# Designing a nanobody against RNA 2',3'-cyclic phosphodiesterase

The target is a bacterial RNA 2',3'-cyclic phosphodiesterase.

Target sequence: MIRAFVGIRIDPEVTRRIREAQARLEKPLKRIRWVKDESLHLTLKFLGEIPEERVAAAGDALERATRGRESFVFGCRGLGVFPDIRRPRVLWVGLEGKWLVPLAAAVDERLEAVGFARERREFKPHLTLGRWREFDGRTDLLRQQLEGWKDHDFGVSPVNEVIFFQSVLKPDGAIYTPLRIFPLGGNAG

Starting nanobody, numbered sequentially along the chain: EVQLVESGGGVVQPGGSLRLSCAASGFTDGIIQMYWYRQAAGIERELIASISRDGIARYVDSVKGRFTISRDNSENTMYLQMNSLRAEDTGLYYCAAEEGYVGGVGLSASFVYWGQGTLVTVSS

Computed backbone of the complex, before any changes:
Amino acid sequence: MIRAFVGIRIDPEVTRRIREAQARLEKPLKRIRWVKDESLHLTLKFLGEIPEERVAAAGDALERATRGRESFVFGCRGLGVFPDIRRPRVLWVGLEGKWLVPLAAAVDERLEAVGFARERREFKPHLTLGRWREFDGRTDLLRQQLEGWKDHDFGVSPVNEVIFFQSVLKPDGAIYTPLRIFPLGGNAG
Amino acid sequence: EVQLVESGGGVVQPGGSLRLSCAASGFTDGIIQMYWYRQAAGIERELIASISRDGIARYVDSVKGRFTISRDNSENTMYLQMNSLRAEDTGLYYCAAEEGYVGGVGLSASFVYWGQGTLVTVSS
């Protein structure tokens, strides 16, 4: 049994700007568990624990989902929180672009065809910067910070490939290993 | 504060049964995945069972048919019923929980929370 998901890597310049933002936010925003560089990715589909014998079929479905698709870019702008500003749990960077949703839908559809359940939750593209351990209740300070960052440009990130990842959970984080890489764009179509 | 608290460990004879519980608190939106891990002396933690928000359970072969994972989403509590216990089941049992606002996209692995562990000893 392996823990698996389908994702895309984030451009190194976007990652660098996110690290700078995390450093600047560390003082005004307390009790946040910050995402580390090696953990930054955009998850298109979470598979959970799957039997190892299903890995090949999932890989073939992902090849079909990505075949003939062109590479694209998405923008990274502004900060937000989930679920809301009074009880925040997740601090995130907003994503701008029209092709992430169709790509995630194609991945979900092709994986269903080989026996993986559809994702029933709405696809909400975002890059998580951190999660609150326990919010200190300073909602006005959080609002002030979010307003100050709402138009901050974190850059653009290309989507040149989709990656089928294995994830191994450790007490101090996770280790991600690519099982298979599916290039986008280029000469085939 | 996000907390996971395991309970129900103890000493049991081979062939016996135990029921572990993991109570999750401090999570404001649904836990999407919960896990039981086991750590024997001198070995890294190993995944033994998982359960999704929808109740889909998965097991490693060594416990399949003997252990049953379940969850009560209204109480944010997970259970592990362990039957036909064997000496090799001895170890620290850790609860882990994954929280996220995932609509097909999320940071699933980097936001997993761990309990402190509950000891299970199977000895004659």
């Amino acid at each position: 049994m392996i823990r698996a998901f389908v994702g895309i890597r984030i451009d190194p310049e976007v990652t660098r700007r996110i690290r700078e933002a995390q450093a600047r936010l560390e003082k005004p925003l307390k009790r946040i568990r910050w995402v580390k560089d090696e953990s930054l990715h955009l998850t298109l589909k979470f598979l959970g624990e799957i039997p190892e014998e299903r890995v090949a079929a999932a890989g073939d479905a992902l090849e079909r989902a990505t075949r003939g698709r062109e590479s694209f870019v998405f923008g990274c702008r502004g900060l937000g929180v989930f679920p809301d500003i009074r009880r925040p749990r997740v601090l995130w960077v907003g994503l701008e672009g029209k092709w992430l949703v169709p790509l995630a839908a194609a991945v979900d559809e092709r994986l269903e065809a080989v026996g993986f359940a559809r994702e029933r939750r709405e696809f909400k593209p975002h890059l998580t910067l951190g999660r609150w351990r326990e919010f200190d209740g300073r909602t006005d300070l959080l609002r002030q910070q979010l307003e100050g960052w709402k138009d901050h440009d974190f850059g653009v990130s290309p989507v040149n490939e989709v990656i089928f990842f294995q994830s191994v959970l450790k007490p101090d984080g996770a280790i991600y290993t690519p099982l298979r890489i599916f290039p986008l764009g280029g000469n085939a179509g | 504060e996000v907390q996971l608290v395991e309970s129900g460990g103890g000493v049991v004879q081979p062939g016996g049964s135990l029921r572990l519980s993991c109570a999750a608190s401090g999570f404001t939106d649904g836990i999407i995945q919960m896990y039981w891990y086991r750590q024997a002396a001198g070995i890294e933690r190993e995944l033994i069972a998982s359960i999704s928000r929808d109740g889909i359970a998965r097991y490693v072969d060594s416990v399949k048919g003997r252990f049953t994972i379940s969850r009560d989403n209204s109480e944010n509590t997970m259970y592990l019923q362990m039957n036909s216990l064997r000496a090799e089941d001895t170890g620290l049992y850790y609860c882990a929980a994954e929280e996220g606002y995932v609509g097909g996209v999320g940071l699933s692995a980097s936001f997993v929370y761990w309990g402190q562990g509950t000891l299970v000893t199977v000895s004659s």

All structures here, and all verdicts on whether a change helps or hurts binding, are computed rather than measured.

## Round 1: E98Q/V112Q

In the binder's CDR3, Glu98 forms a salt bridge with target Arg3, while Val112 rests on target Leu169 and hydrogen-bonds through its backbone to target Arg33. With glutamine at both positions, predicted binding is weaker, so the starting design remains the parent, the best design so far. No reliable pose emerges. Losing a charge pair, a hydrophobic contact or both may be responsible.

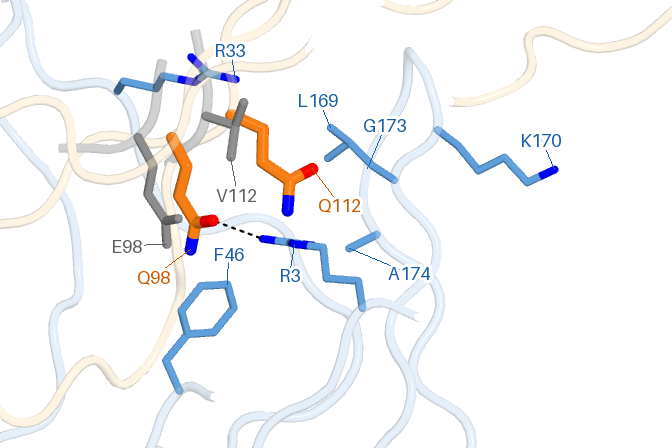
E98Q and V112Q near target Arg3, Arg33 and Leu169, with old side chains gray, new ones orange and target residues blue. In every panel, a dashed line is a polar contact in that particular model; the text follows the consensus of the predictions, so the two can differ.

## Round 2: G103L/S108W

Both replacements enlarge CDR3. Gly103 grazes target Glu119 and Arg121 through Lys124, and Ser108 has no consistent partner. The variant ranks worse and cannot be placed with confidence. Small residues with little contact may still be needed for the loop to fit.

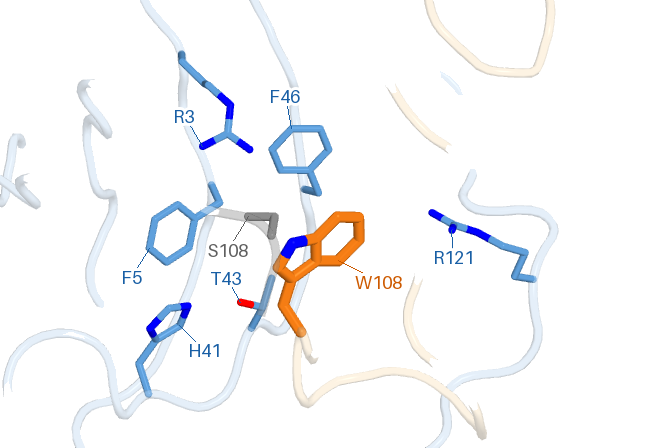
S108W laid onto the parent's pose, near target Phe5, His41 and Phe46.

## Round 3: T28W/V102F

Thr28 in CDR1 lies against target Arg89, and Val102 in CDR3 against target Arg121. Making both aromatic is predicted to be beneficial, and this variant becomes the parent. Trp28 keeps the same partner, while Phe102 spreads across target Glu119, Arg121 and Phe123. The ring plausibly buries more surface, though either replacement could supply the gain.

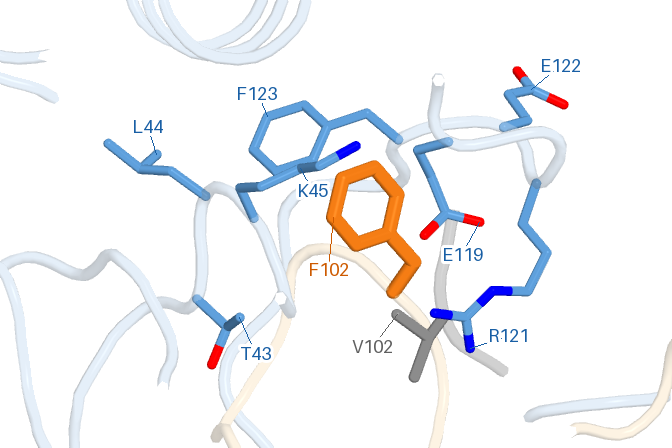
V102F beside target Glu119, Arg121 and Phe123.

## Round 4: Y59R/E99R/F111Y

Tyr59 in CDR2 only brushes target Met1. In CDR3, Glu99 forms salt bridges with target Arg89 and Arg131, and Phe111 sits on target Val35 and Arg131. Predicted affinity is far lower, and no dependable pose is found. Placing arginine beside two target arginines is a likely cause, although the other replacements may contribute.

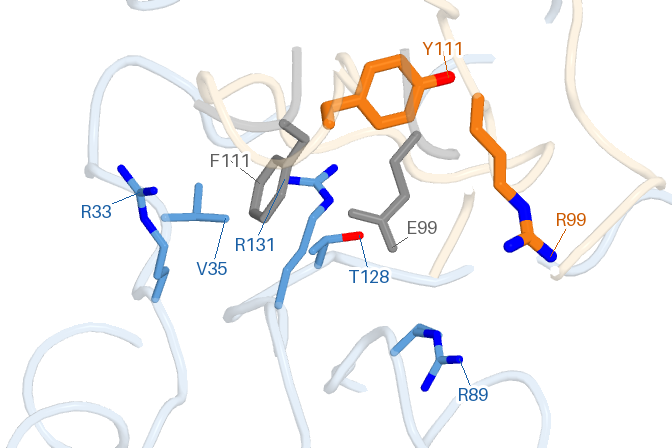
E99R and F111Y with target Val35, Arg89 and Arg131.

## Round 5: S50Y/G103V/G104Y

Ser50 in CDR2 hydrogen-bonds to target Glu49. In CDR3, Gly103 now makes a backbone hydrogen bond with target His126, and Gly104 lightly touches the target around Thr43. The combination ranks worse. Tyr50 meets target Glu49 without bonding, Val103 loses the backbone bond, and Tyr104 finds no steady partner. Binder Gln33 and Arg58 also lose their bonds to target Glu49, suggesting that the added bulk disturbs a close polar fit.

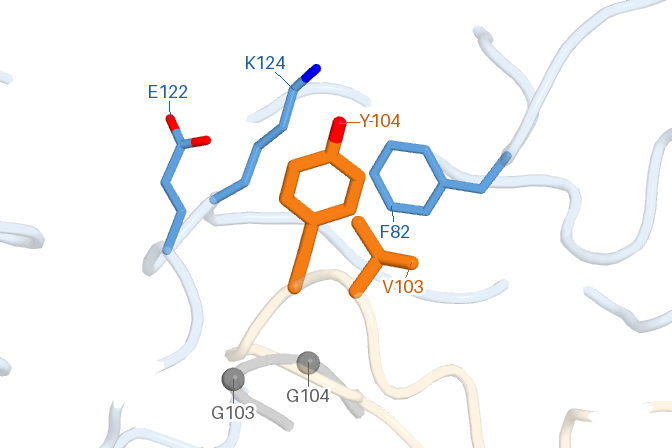
G103V and G104Y near target Phe82, Glu122 and Lys124, with the parent laid onto the new pose.

## Round 6: W28E/S50Y/F102L

Each CDR receives a replacement. Trp28 leans on target Arg89, Ser50 bonds to target Glu49, and Phe102 covers target Glu119, Arg121 and Phe123. Predicted binding is much weaker, and the pose is uncertain. Any attraction between Glu28 and the target arginine is apparently outweighed, perhaps by lost aromatic packing or crowding at position 50.

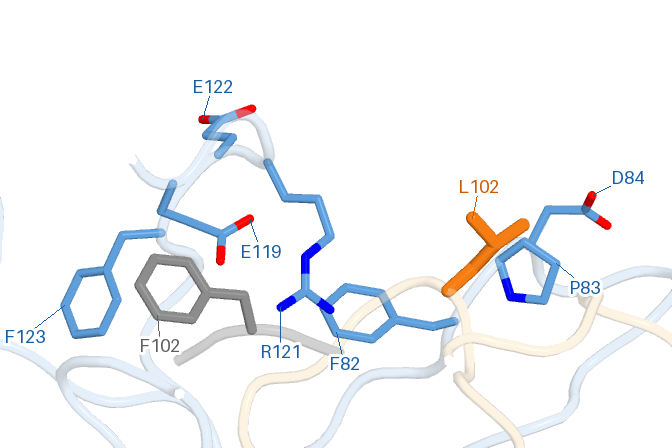
F102L laid onto the parent's pose, beside target Glu119, Arg121 and Phe123.

## Round 7: Y35I/F102E/A109T

Tyr35 in CDR1 hydrogen-bonds to target Arg3 and contacts target Glu49 and Leu169. In CDR3, Phe102 covers the patch around target Phe123, and Ala109 touches target Gly173. This set is predicted to be strongly deleterious, and no convincing complex results. Isoleucine lacks the bonding hydroxyl, and Glu102 would bring negative charge near target Glu119; either could matter.

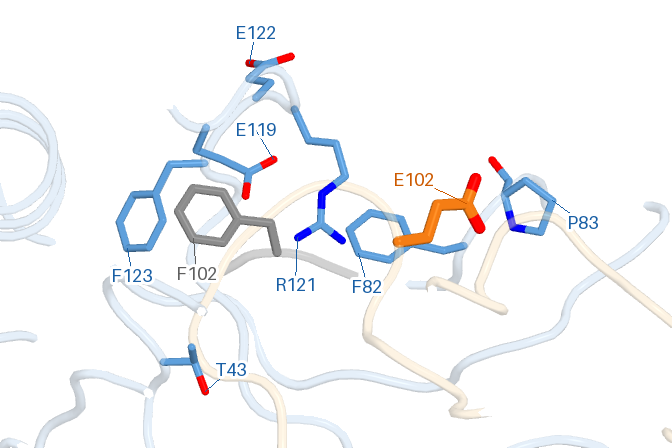
F102E laid onto the parent's pose, near target Glu119, Glu122 and Phe123.

## Round 8: E99R/G103S/L107Q

Within CDR3, Glu99 pairs with target Arg89 and Arg131, and Gly103 bonds to target His126. Leu107 nestles against target Phe5 and Phe46, its backbone bonded to target Tyr176. The variant ranks far worse, with no trustworthy pose. Charge reversal at position 99 is again a suspect, as is a polar amide facing aromatic rings.

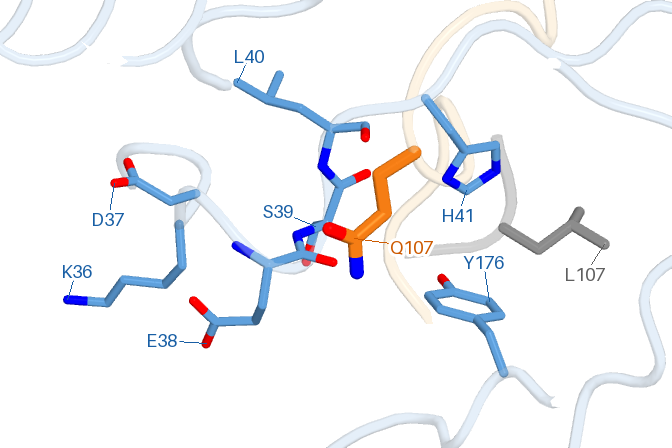
L107Q laid onto the parent's pose, with target Asp37, His41 and Tyr176.

## Round 9: G30D/E98H/Y101E

Gly30 in CDR1 has no steady contact. In CDR3, Glu98 pairs with target Arg3, and Tyr101 lies on target Phe82 and Val90. Predicted affinity is much higher, and this design replaces the round 3 parent.

Asp30 forms salt bridges with target Arg89 and Arg131. Glu101 also pairs with target Arg131 and hydrogen-bonds to target His126 and Thr128, while His98 holds target Arg3 through a hydrogen bond. Matching a basic patch with carboxylates probably explains the gain, though no replacement is tested alone.

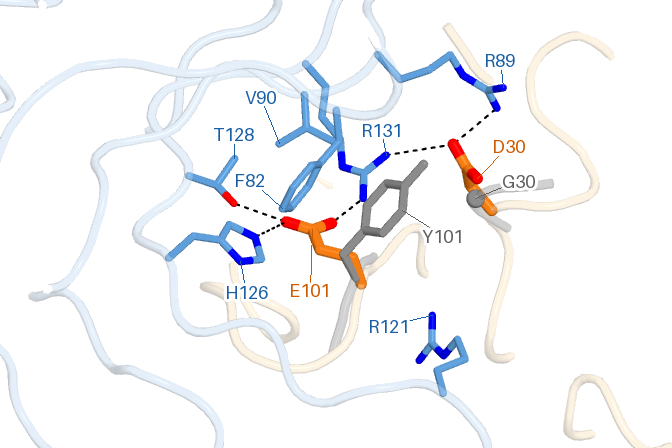
G30D and Y101E with target Arg89, His126, Thr128 and Arg131.

## Round 10: G103I/S108K

In the new parent, Gly103 keeps its backbone bond with target His126, and Ser108 hydrogen-bonds to target Asp37. Enlarging both makes predicted binding far weaker. Both bonds disappear: Ile103 only skims the target, and Lys108 lies on target Thr128 instead of pairing with the aspartate. An opposite charge probably helps only when the geometry suits it.

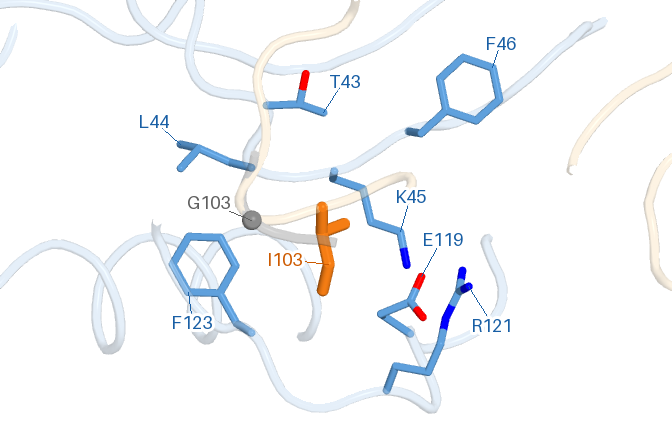
G103I near target Thr43, Arg121 and Phe123.

## Round 11: D30Y/Y35W/L107I

Asp30 bridges target Arg89 and Arg131, Tyr35 bonds to target Arg3 and Glu49, and Leu107 contacts target Phe5, Phe46 and Tyr176. The result ranks far worse than the parent. Tyr30 merely rests on target Arg89, Trp35 loses the bond to target Arg3, and binder Gln33 and Ser50 stop bonding to target Glu49. Since Ile107 retains its packing, the polar losses are the likelier explanation.

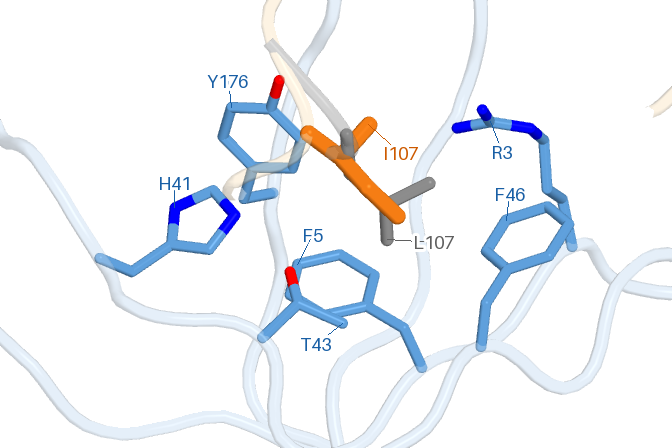
L107I among target Phe5, His41, Phe46 and Tyr176.

## Round 12: Q33M/S108G/A109G

Gln33 in CDR1 touches target Phe46 and bonds to target Glu49. Ser108 bonds to target Asp37, and Ala109 contacts target Gly173, Ala174 and Tyr176. Together the replacements are predicted to be deleterious. Met33 keeps only the aromatic contact, and the glycines scarcely engage the target. Lost hydrogen bonds and a looser loop may both contribute.

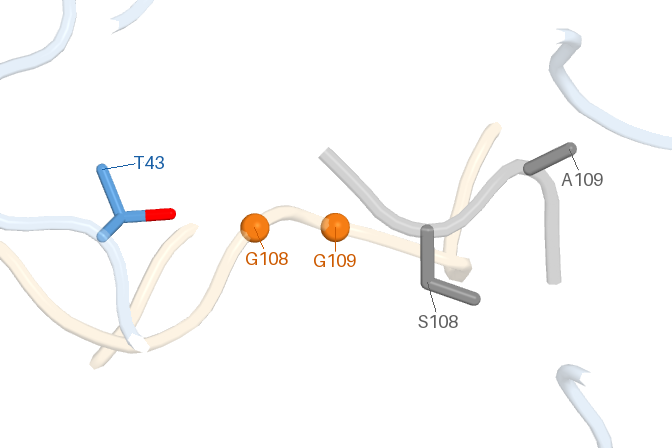
S108G and A109G with target Thr43, the parent laid onto the new pose.

## Round 13: E101D/S108K/S110R

In CDR3, Glu101 engages target Val90, His126, Thr128 and Arg131. Both serines bond to target Asp37, and Ser110 also to the backbone of target Lys36. Predicted affinity is far lower. Asp101 keeps the polar contacts but no longer reaches target Val90, Lys108 loses its bond, and Arg110 forms a salt bridge with target Asp37. That new pair seemingly cannot offset the losses, which include the bridge from binder Asp30 to target Arg131.

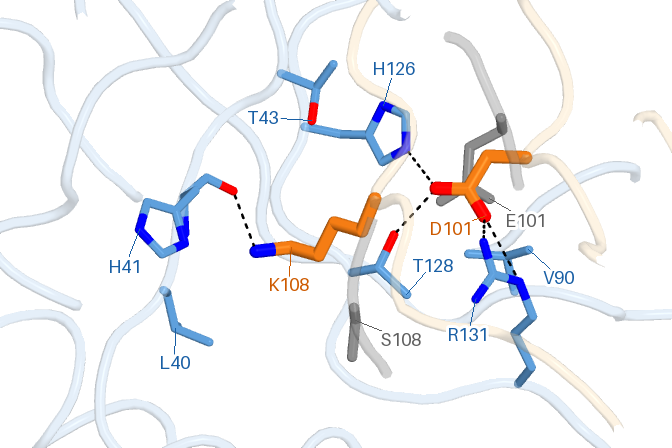
E101D and S108K with target His41, His126, Thr128 and Arg131.

## Round 14: F27N/D30Y/F111L

In CDR1, Phe27 lies against target Arg89, and Asp30 pairs with target Arg89 and Arg131. Phe111 spans target Arg33, Val35, Thr128, Gly130 and Arg131. This variant ranks worse. Asn27 hardly reaches the target, Tyr30 offers packing without salt bridges, and Leu111 retains only target Arg131. Reduced packing and lost charge pairing are both plausible causes.

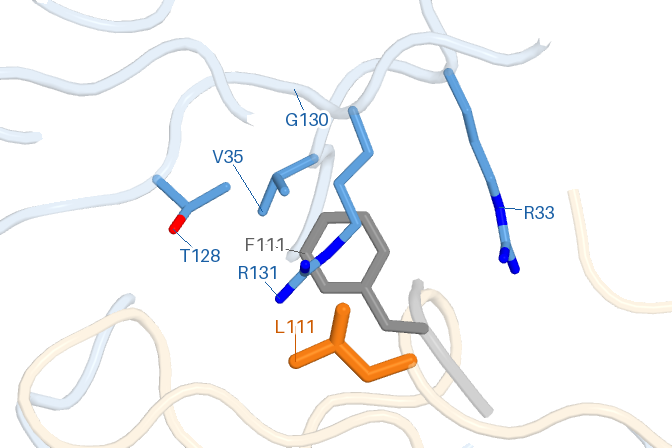
F111L beside target Arg33, Val35 and Arg131.

## Round 15: H98E/S110F

His98 bonds to target Arg3, and Ser110 to target Lys36 and Asp37. Predicted binding is much weaker with these replacements, so the parent stands. Glu98 restores the original salt bridge, and Phe110 settles on target Phe5, Thr43, Phe46 and Tyr176. However, the pose shifts, and binder Gln33 loses its hold on target Phe46 and Glu49. The new ring may gain its contacts at the expense of the wider interface.

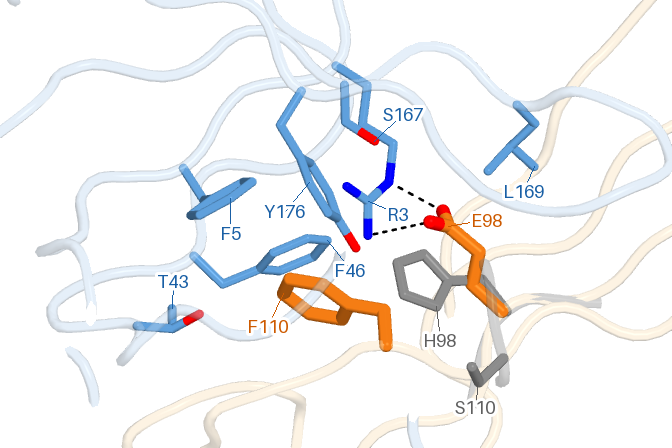
H98E and S110F near target Arg3, Phe5, Phe46 and Tyr176, with the parent laid onto the new pose.

## What this target wants from a binder

The best design overall comes from round 9 and carries T28W/G30D/E98H/Y101E/V102F. It ranks far better than the start, and its interface is predicted with moderate confidence.

Final sequence: EVQLVESGGGVVQPGGSLRLSCAASGFWDDIIQMYWYRQAAGIERELIASISRDGIARYVDSVKGRFTISRDNSENTMYLQMNSLRAEDTGLYYCAAHEGEFGGVGLSASFVYWGQGTLVTVSS

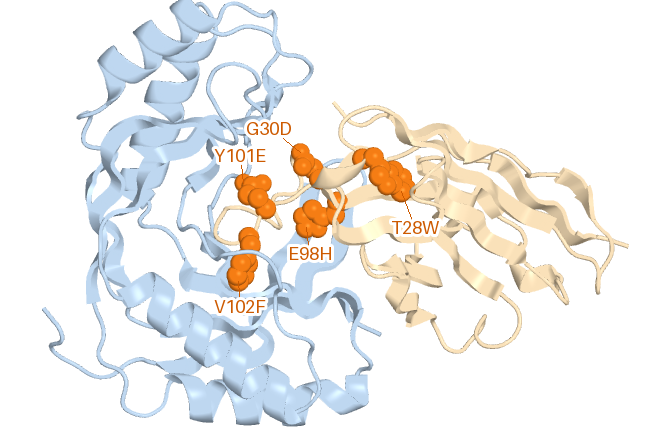
The final complex, with the target pale blue, the binder pale orange and side chains that differ from the start as orange spheres.

Because every round combines replacements, preferences at single positions are inferences. The predictions favor acidic side chains at binder positions 30, 99 and 101, facing the basic patch of target Arg89 and Arg131. They also favor hydrophobic packing: Phe102 by target Phe123, Leu107 on target Phe5 and Phe46, and Phe111 by target Val35. Framework Trp114, never varied, covers target Leu169 through Pro171.

Polar partners complete the modelled interface, with binder Gln33, Tyr35 and Ser50 bonding to target Glu49, binder Tyr35 and His98 to target Arg3, and binder Ser108 and Ser110 to target Asp37. Glycine at 103 and 104 appears to let CDR3 bond directly to the target's backbone.

The predictions disfavor positive charge at binder position 99, loss of the acid at 30, removal of the ring at 102, and bulk at 50, 103, 104, 108 or 110, even where a larger side chain makes new contacts of its own.